# Reading an antibody interface on SdhE, edit by edit

The binder covers a mixed surface of helices and loops on the bacterial FAD assembly factor SdhE, where arginines and acidic side chains lie among exposed aromatic and aliphatic ones. Every structure and outcome here comes from computational prediction, and none from experiment.

The target sequence: MKINKKQMLRKLFWDRNIDTGYMLSLLEGKPELIPGDKIDLYRRFLNSCDWYTLLNLFSVDILKDEILDEKVISRLFPKELREKYRYAKKILSE

The starting antibody Fv: VH: EVQLVESGPALVKPTQTLTLTCSFSGFSLDTSDVGVSWIRQPPGKALEWLALITYIISKDYITYSSSLKTRLTISKDTSKSQVVLTMTNMDPVDTATYYCARDVLYGYGFRPGLDLWGRGTLVTVSS VL: QPVLTQPPSASGTPGQRVTISCSGSSSDLFDDGVSWYQQVPGTAPKLLIYGDSRRASGVPDRFSGSKSATSASLAISGLQSEDEADYYCAAPDYVEDEPWVFGGGTKLTVL

This is the structural model for those sequences.
Amino acid sequence: MKINKKQMLRKLFWDRNIDTGYMLSLLEGKPELIPGDKIDLYRRFLNSCDWYTLLNLFSVDILKDEILDEKVISRLFPKELREKYRYAKKILSE
Amino acid sequence: EVQLVESGPALVKPTQTLTLTCSFSGFSLDTSDVGVSWIRQPPGKALEWLALITYIISKDYITYSSSLKTRLTISKDTSKSQVVLTMTNMDPVDTATYYCARDVLYGYGFRPGLDLWGRGTLVTVSS
Amino acid sequence: QPVLTQPPSASGTPGQRVTISCSGSSSDLFDDGVSWYQQVPGTAPKLLIYGDSRRASGVPDRFSGSKSATSASLAISGLQSEDEADYYCAAPDYVEDEPWVFGGGTKLTVL
């Protein structure tokens, strides 16, 4: 069963009003209106969702090739979280 | 309305342990991407970051200034909307105004950081 | 240890443009953006700029930020007397896992 991405987006951006249609469009490959929006979106998923939830929301290929990219991971805080996701990418690439 | 207020003793003797409380409202520390940092400023001197507590996924993450980490402990009480900092073995050089601040970890591809500060509390360390 | 270096002081007259610099060590301090804080004497710091050039909510557009590889600048155009304050640059330190490194501060005087 797939978790509803729109419902999850509302939880991730609890701190502000966002356009969930825009955020969904970013996940579908549409261009950013503001540079960095996609990286910020991916970091919020990585910072808020456990591994099982990420695997339900995204394909392994998207996780491996887009979300677990060094541009996303290198800006996560703290260092332990960066190390966890670098390891997860390594495992998915095997 | 988002608000943070520091409280604690104005005077501490050398070697004593300082305990400061940050009472906050208008946000929660059981949601991701937000934390509370402590920062101090000796009179007439620069800002110095001390500690951060934040909630990531399902647990708290805590980071301390590397130079002070053996003297610092940070914790939170989510039910009271409070963060507590303790600093052991106080010395006159630790005299400073101590601030707590909301630390926003992610926004627009960057880390916005300390977007709201308390008013600060002056702690004097003197015999 | 990462260091952010600012000039200790700067000055200008009303209406002028003033820049305040912030230079970092070569340890990639600026990779996740530079923030700028204003501190009016006797008050808490206030976030002005984050992510090199993004203004925080309520900050006038006469405040602007820019960055090169290891140097960042805060510019204040149309200088006003209320801009007299201390200004701090800051950056996250992901190498040492310390969330914030602050510059030494610049005291801006409006003549």

Numbering runs sequentially along each chain, without an antibody numbering scheme. Binder residues carry HC (heavy chain) or LC (light chain), and residues without a prefix belong to the target. Each round edits the incumbent, the best design so far, and is compared with it.

## Round 1: HC 108 and LC 33

HC Y to F at position 108, with LC G to Y at position 33, makes the modelled interaction stronger. In CDR-H3, HC Y108 hydrogen-bonds to R16, whereas HC F108 settles against F13, Y22, M23, L26 and L41, plus D37 and D40. A ring without a hydroxyl plausibly suits that largely greasy patch.

In CDR-L1, where glycine has no lasting contact, LC Y33 rests on D40 and hydrogen-bonds to it. HC K59 also gains a salt bridge to E80. Either edit could be responsible, and both carry forward.

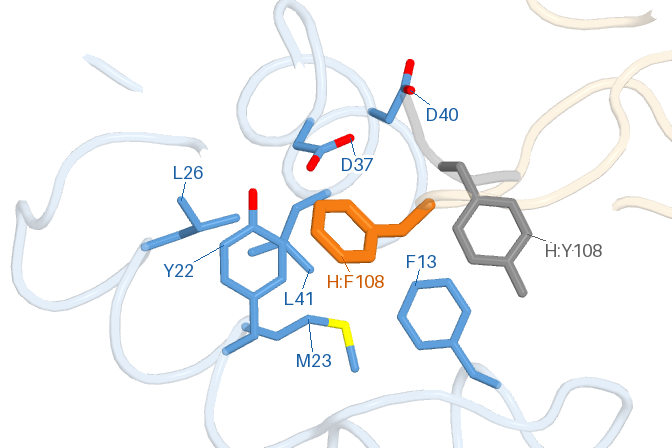
HC Y to F at position 108 near F13, Y22, M23 and L26, with the old binder overlaid on the new pose, the old side chain gray, the new one orange and target residues blue. The close-ups each come from a single predicted structure, whose polar contacts are dashed; a bond that most other predictions lack is treated as absent in the text.

## Round 2: HC 52 and HC 110

With HC L to E at position 52 and HC F to M at position 110, the modelled interaction is essentially unchanged. HC L52 in CDR-H2 only grazes F77, and glutamate makes no regular contact. HC F110 is not engaged in this pose, and methionine merely brushes D40. Little is lost or gained, and the incumbent stays.

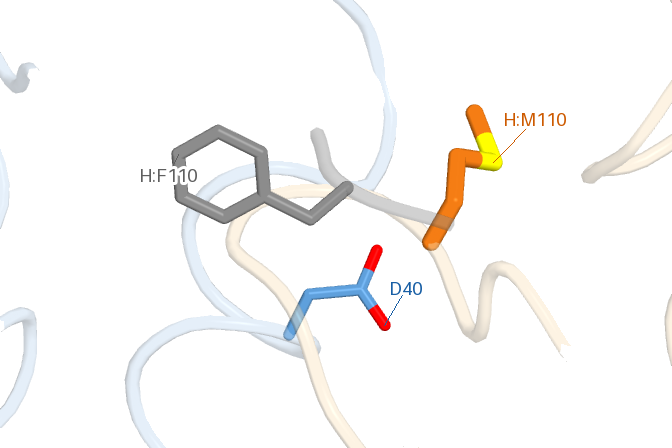
HC F to M at position 110 beside D40, with the old binder overlaid on the new pose.

## Round 3: HC 32 and HC 105

HC S to G at position 32 and HC L to G at position 105 leave the modelled interaction about level. HC S32 in CDR-H1 lies against S48, and HC L105 in CDR-H3 against F77; neither glycine keeps its contact. HC F108 slips off F13 and M23, while HC F110 reaches D40. The removed side chains seem dispensable in this pose, but neither edit is kept.

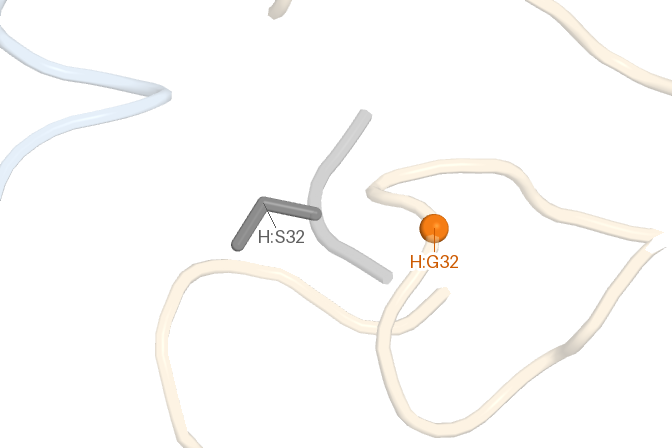
HC S to G at position 32, with the old binder overlaid on the new pose and no target residue near enough to draw.

## Round 4: HC 31 and LC 94

The modelled interaction holds steady after HC T to I at position 31 and LC Y to R at position 94. Isoleucine leans on W14 just as threonine does. In CDR-L3, arginine gives up the tyrosine's packing against R75, F77 and R82, but hydrogen-bonds to S74 and retains the backbone bond to R82. The trade looks even, and the incumbent remains.

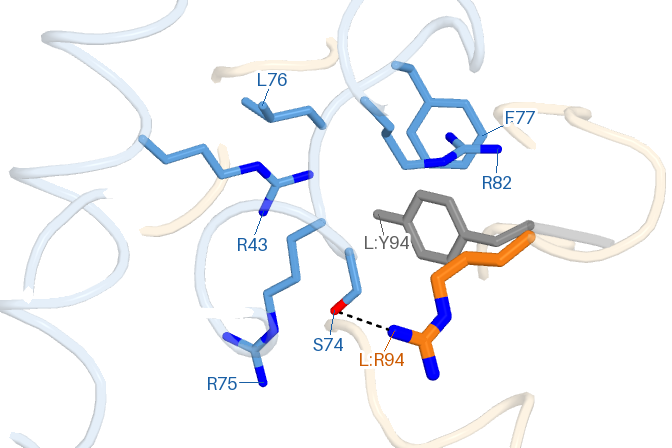
LC Y to R at position 94, with S74, R75, F77 and R82.

## Round 5: LC 32 and LC 94

LC D to Y at position 32, paired with LC Y to F at position 94, makes no real difference to the modelled interaction. The salt bridge from LC D32 to R43 gives way to a glancing touch on R75. LC F94 preserves packing on R75 and F77 and the backbone bond to R82. Neither that salt bridge nor the tyrosine hydroxyl appears essential, and the incumbent stands.

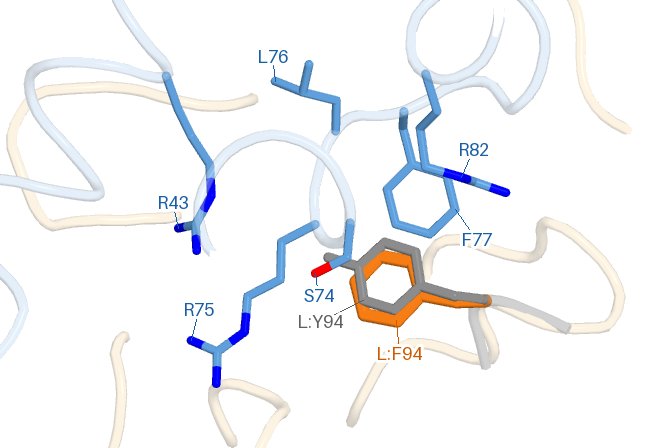
LC Y to F at position 94, with R75, F77 and R82.

## Round 6: LC 32 and LC 99

LC D to Y at position 32 and LC P to Y at position 99 make the modelled interaction much weaker. The incumbent pairs LC D32 with R43 and sets LC P99 against F77, but the variant cannot be placed reliably, so its contacts are unknown. Since round 5 tolerates LC Y32, suspicion falls on losing the proline, which may shape CDR-L3 around F77. Both edits are dropped.

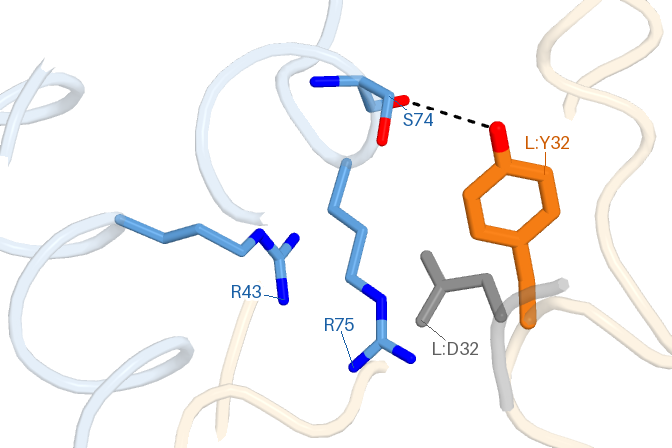
LC D to Y at position 32, with R43, S74 and R75.

## Round 7: HC 61 and LC 33

After HC Y to L at position 61 and LC Y to V at position 33, the modelled interaction gets weaker. HC Y61 in CDR-H2 spans P78 and E80, while leucine reaches only P78. LC V33, short and unable to hydrogen-bond through its side chain, lets go of D40. The bridge from HC K59 to E80 disappears too. Either loss of reach could matter, and both tyrosines stay.

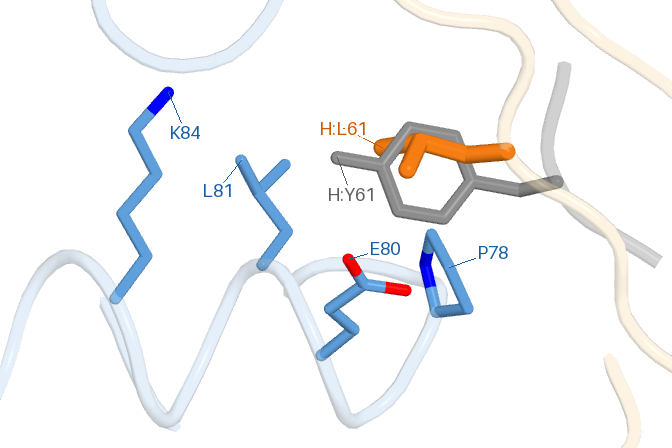
HC Y to L at position 61, with P78, E80, L81 and K84.

## Round 8: HC 54 and HC 105

The modelled interaction gets stronger with HC T to R at position 54 and HC L to G at position 105. HC T54 in CDR-H2 has no lasting contact, and the longer arginine just reaches F77, which HC G105 vacates. HC S32 now hydrogen-bonds to the N47 backbone and LC Y94 to the R75 backbone, although HC D33 loses its bonds to R44 and S48.

The same glycine brings no gain in round 3 with a different partner, so the arginine or the combination may be what helps. Both edits join the incumbent.

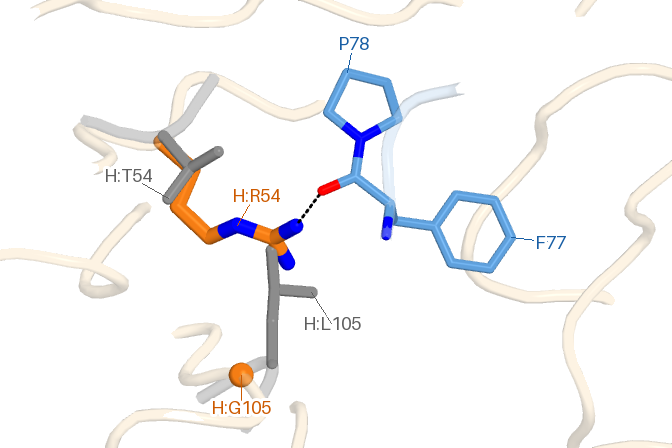
HC T to R at position 54 and HC L to G at position 105, with F77 and P78.

## Round 9: HC 59 and LC 33

HC K to E at position 59, together with LC Y to G at position 33, weakens the modelled interaction. Reversing the charge in CDR-H2 swaps a salt bridge with E80 for one with K84. Glycine removes the light touch of LC Y33 on D40 and R43. As in round 7, the decline accompanies loss of both that tyrosine and the E80 bridge, so their roles remain entangled. The incumbent is retained.

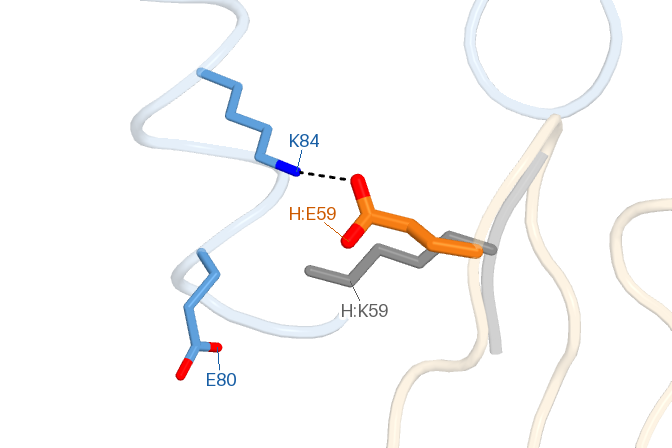
HC K to E at position 59, with E80 and K84.

## Round 10: HC 57 and LC 94

HC I to V at position 57 and LC Y to Q at position 94 leave the modelled interaction much as it is. In CDR-H2, the smaller valine loses N47 but still covers S48, C49 and D50. Glutamine stays against F77 and hydrogen-bonds to the S74 backbone in place of the R75 backbone. LC position 94 again looks permissive, and nothing carries forward.

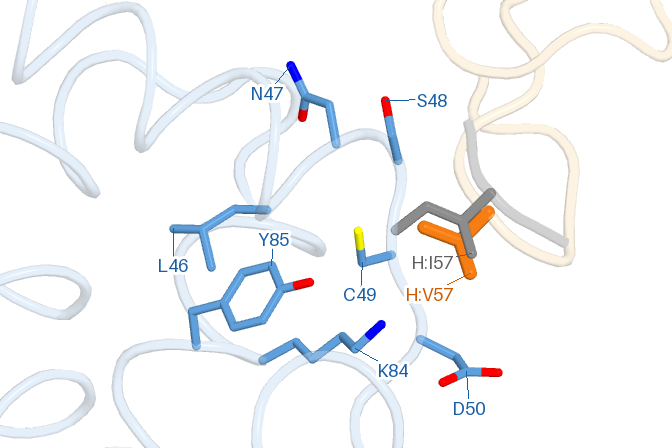
HC I to V at position 57, with N47, S48, C49 and D50.

## Round 11: HC 32 and LC 97

With HC S to L at position 32 and LC D to L at position 97, the modelled interaction becomes far weaker. HC S32 hydrogen-bonds to R16 and the N47 backbone. LC D97 in CDR-L3 bonds to the K79 backbone and forms a salt bridge with R82. No trustworthy pose emerges for the variant. Leucine cannot supply either side chain's polar bonds, a plausible cause, though the blame cannot be divided. Both edits are discarded.

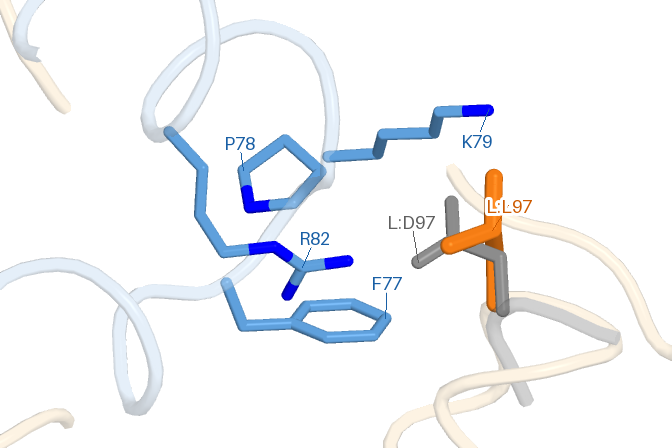
LC D to L at position 97, with F77, P78, K79 and R82.

## Round 12: HC 57 and HC 106

The modelled interaction hardly moves on combining HC I to V at position 57 with HC Y to F at position 106. Valine holds C49 and D50 but loses N47 and S48. The CDR-H3 ring at HC position 106 shifts from R43 and L76 to F77, and HC R111 gains a salt bridge to D15. New contacts may offset the lost ones, and the incumbent continues.

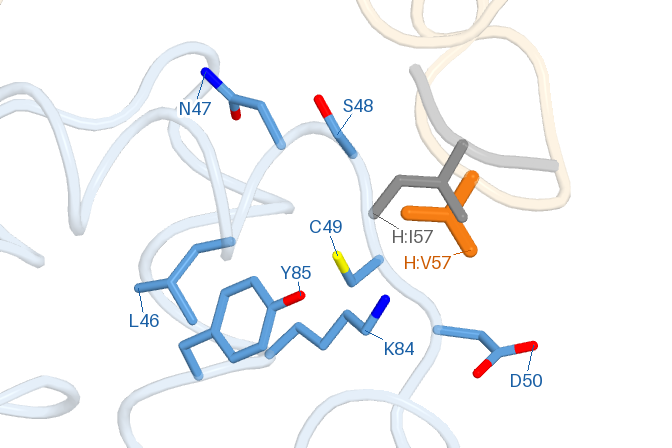
HC I to V at position 57, with the stretch from L46 to D50.

## Round 13: HC 58 and HC 113

HC S to G at position 58 and HC G to A at position 113 strengthen the modelled interaction. Neither position holds a target contact before or after, although HC G109 gains a backbone hydrogen bond to R44. Direct contacts therefore explain little. Glycine may ease a turn in CDR-H2, or alanine may steady CDR-H3. Both edits are adopted.

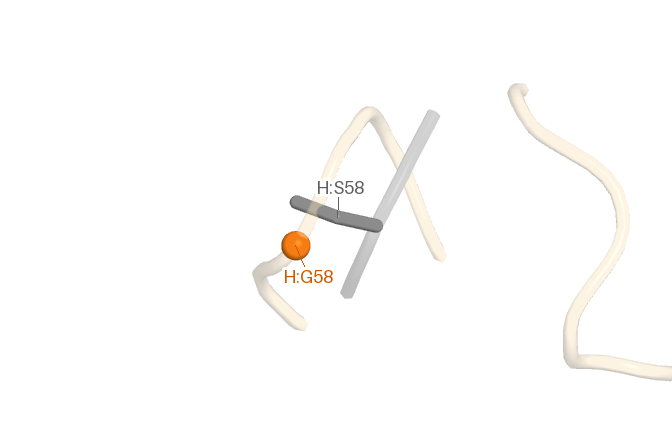
HC S to G at position 58, with no target residue near enough to draw.

## Round 14: HC 32 and HC 104

A weaker modelled interaction follows HC S to G at position 32 and HC V to L at position 104. Glycine loses the serine's bond to the N47 backbone, which may matter more than the S48 packing surrendered in round 3. HC position 104 stays clear of the target, yet further along CDR-H3, HC G109 releases R44 and HC F110 leaves F13 and D37. The larger leucine might disturb the loop. The incumbent holds.

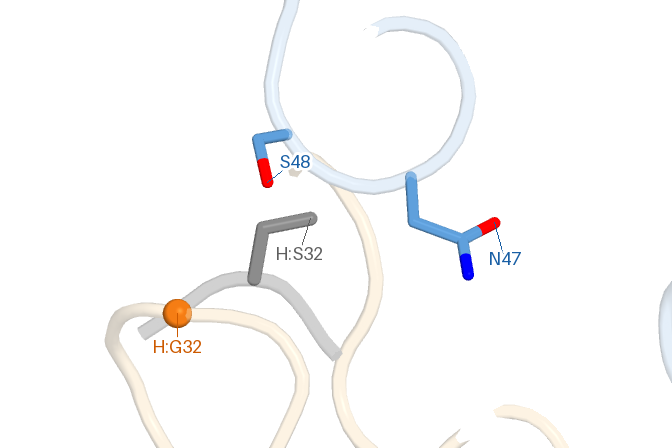
HC S to G at position 32, with N47 and S48.

## Round 15: HC 32 and HC 112

HC S to G at position 32, this time with HC P to F at position 112, leaves the modelled interaction much weaker. The N47 backbone bond goes again, and neither residue at HC position 112 engages the target. The pose shifts: HC F108 gains Y22, M23 and L26, but HC R54 loses its bond to the F77 backbone and HC Y106 leaves D40 and R43. The steeper fall than in round 14 hints that proline supports the shape of CDR-H3. Neither edit is kept.

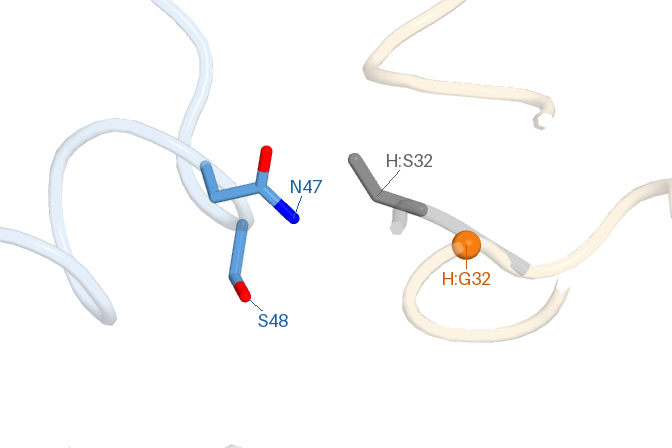
HC S to G at position 32, with neighbouring N47 and S48.

## The resulting design

The best design is the incumbent from round 13, combining the edits of rounds 1, 8 and 13. Its modelled interaction is much stronger than the starting design's, with moderate confidence in the interface.

Its sequence: VH: EVQLVESGPALVKPTQTLTLTCSFSGFSLDTSDVGVSWIRQPPGKALEWLALIRYIIGKDYITYSSSLKTRLTISKDTSKSQVVLTMTNMDPVDTATYYCARDVGYGFGFRPALDLWGRGTLVTVSS VL: QPVLTQPPSASGTPGQRVTISCSGSSSDLFDDYVSWYQQVPGTAPKLLIYGDSRRASGVPDRFSGSKSATSASLAISGLQSEDEADYYCAAPDYVEDEPWVFGGGTKLTVL

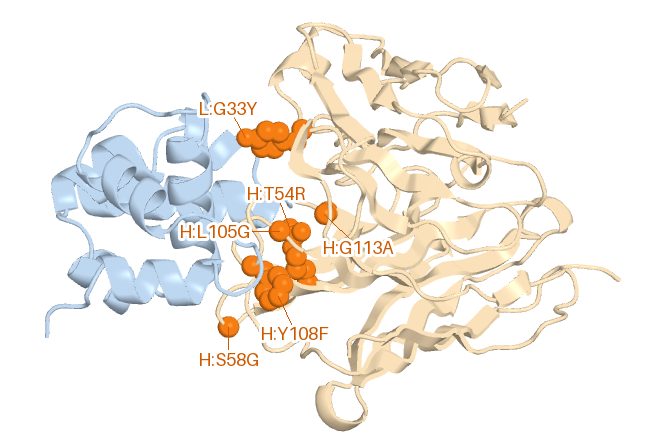
The whole final complex, with the target pale blue, the binder pale orange and side chains that differ from the start as orange spheres.

## What this target wants from a binder

The predictions favor hydrophobic cover from CDR-H3, with polar partners alongside. In the final pose, HC F110 occupies the F13, I18 and M23 patch, HC F108 lies on W14, and HC Y106 sits against R43 and L76. D40 takes a hydrogen bond from LC Y33 and, like D37, a salt bridge from HC R111.

Around N47, the favored partners are small polar residues at HC positions 32 and 33 and aliphatic ones at HC positions 56 and 57. The stretch from F77 to R82 suits rings at HC Y61, LC P92 and LC P99, a backbone bond from HC R54, and complementary charges: HC K59 for E80 and LC D97 for R82. LC position 94 accepts varied side chains.

Because the edits come in pairs, individual requirements remain inferences. Still, the predictions argue against shrinking LC Y33, removing the polar groups of HC S32 and LC D97 together, or putting bulky aromatics in place of LC P99 or HC P112.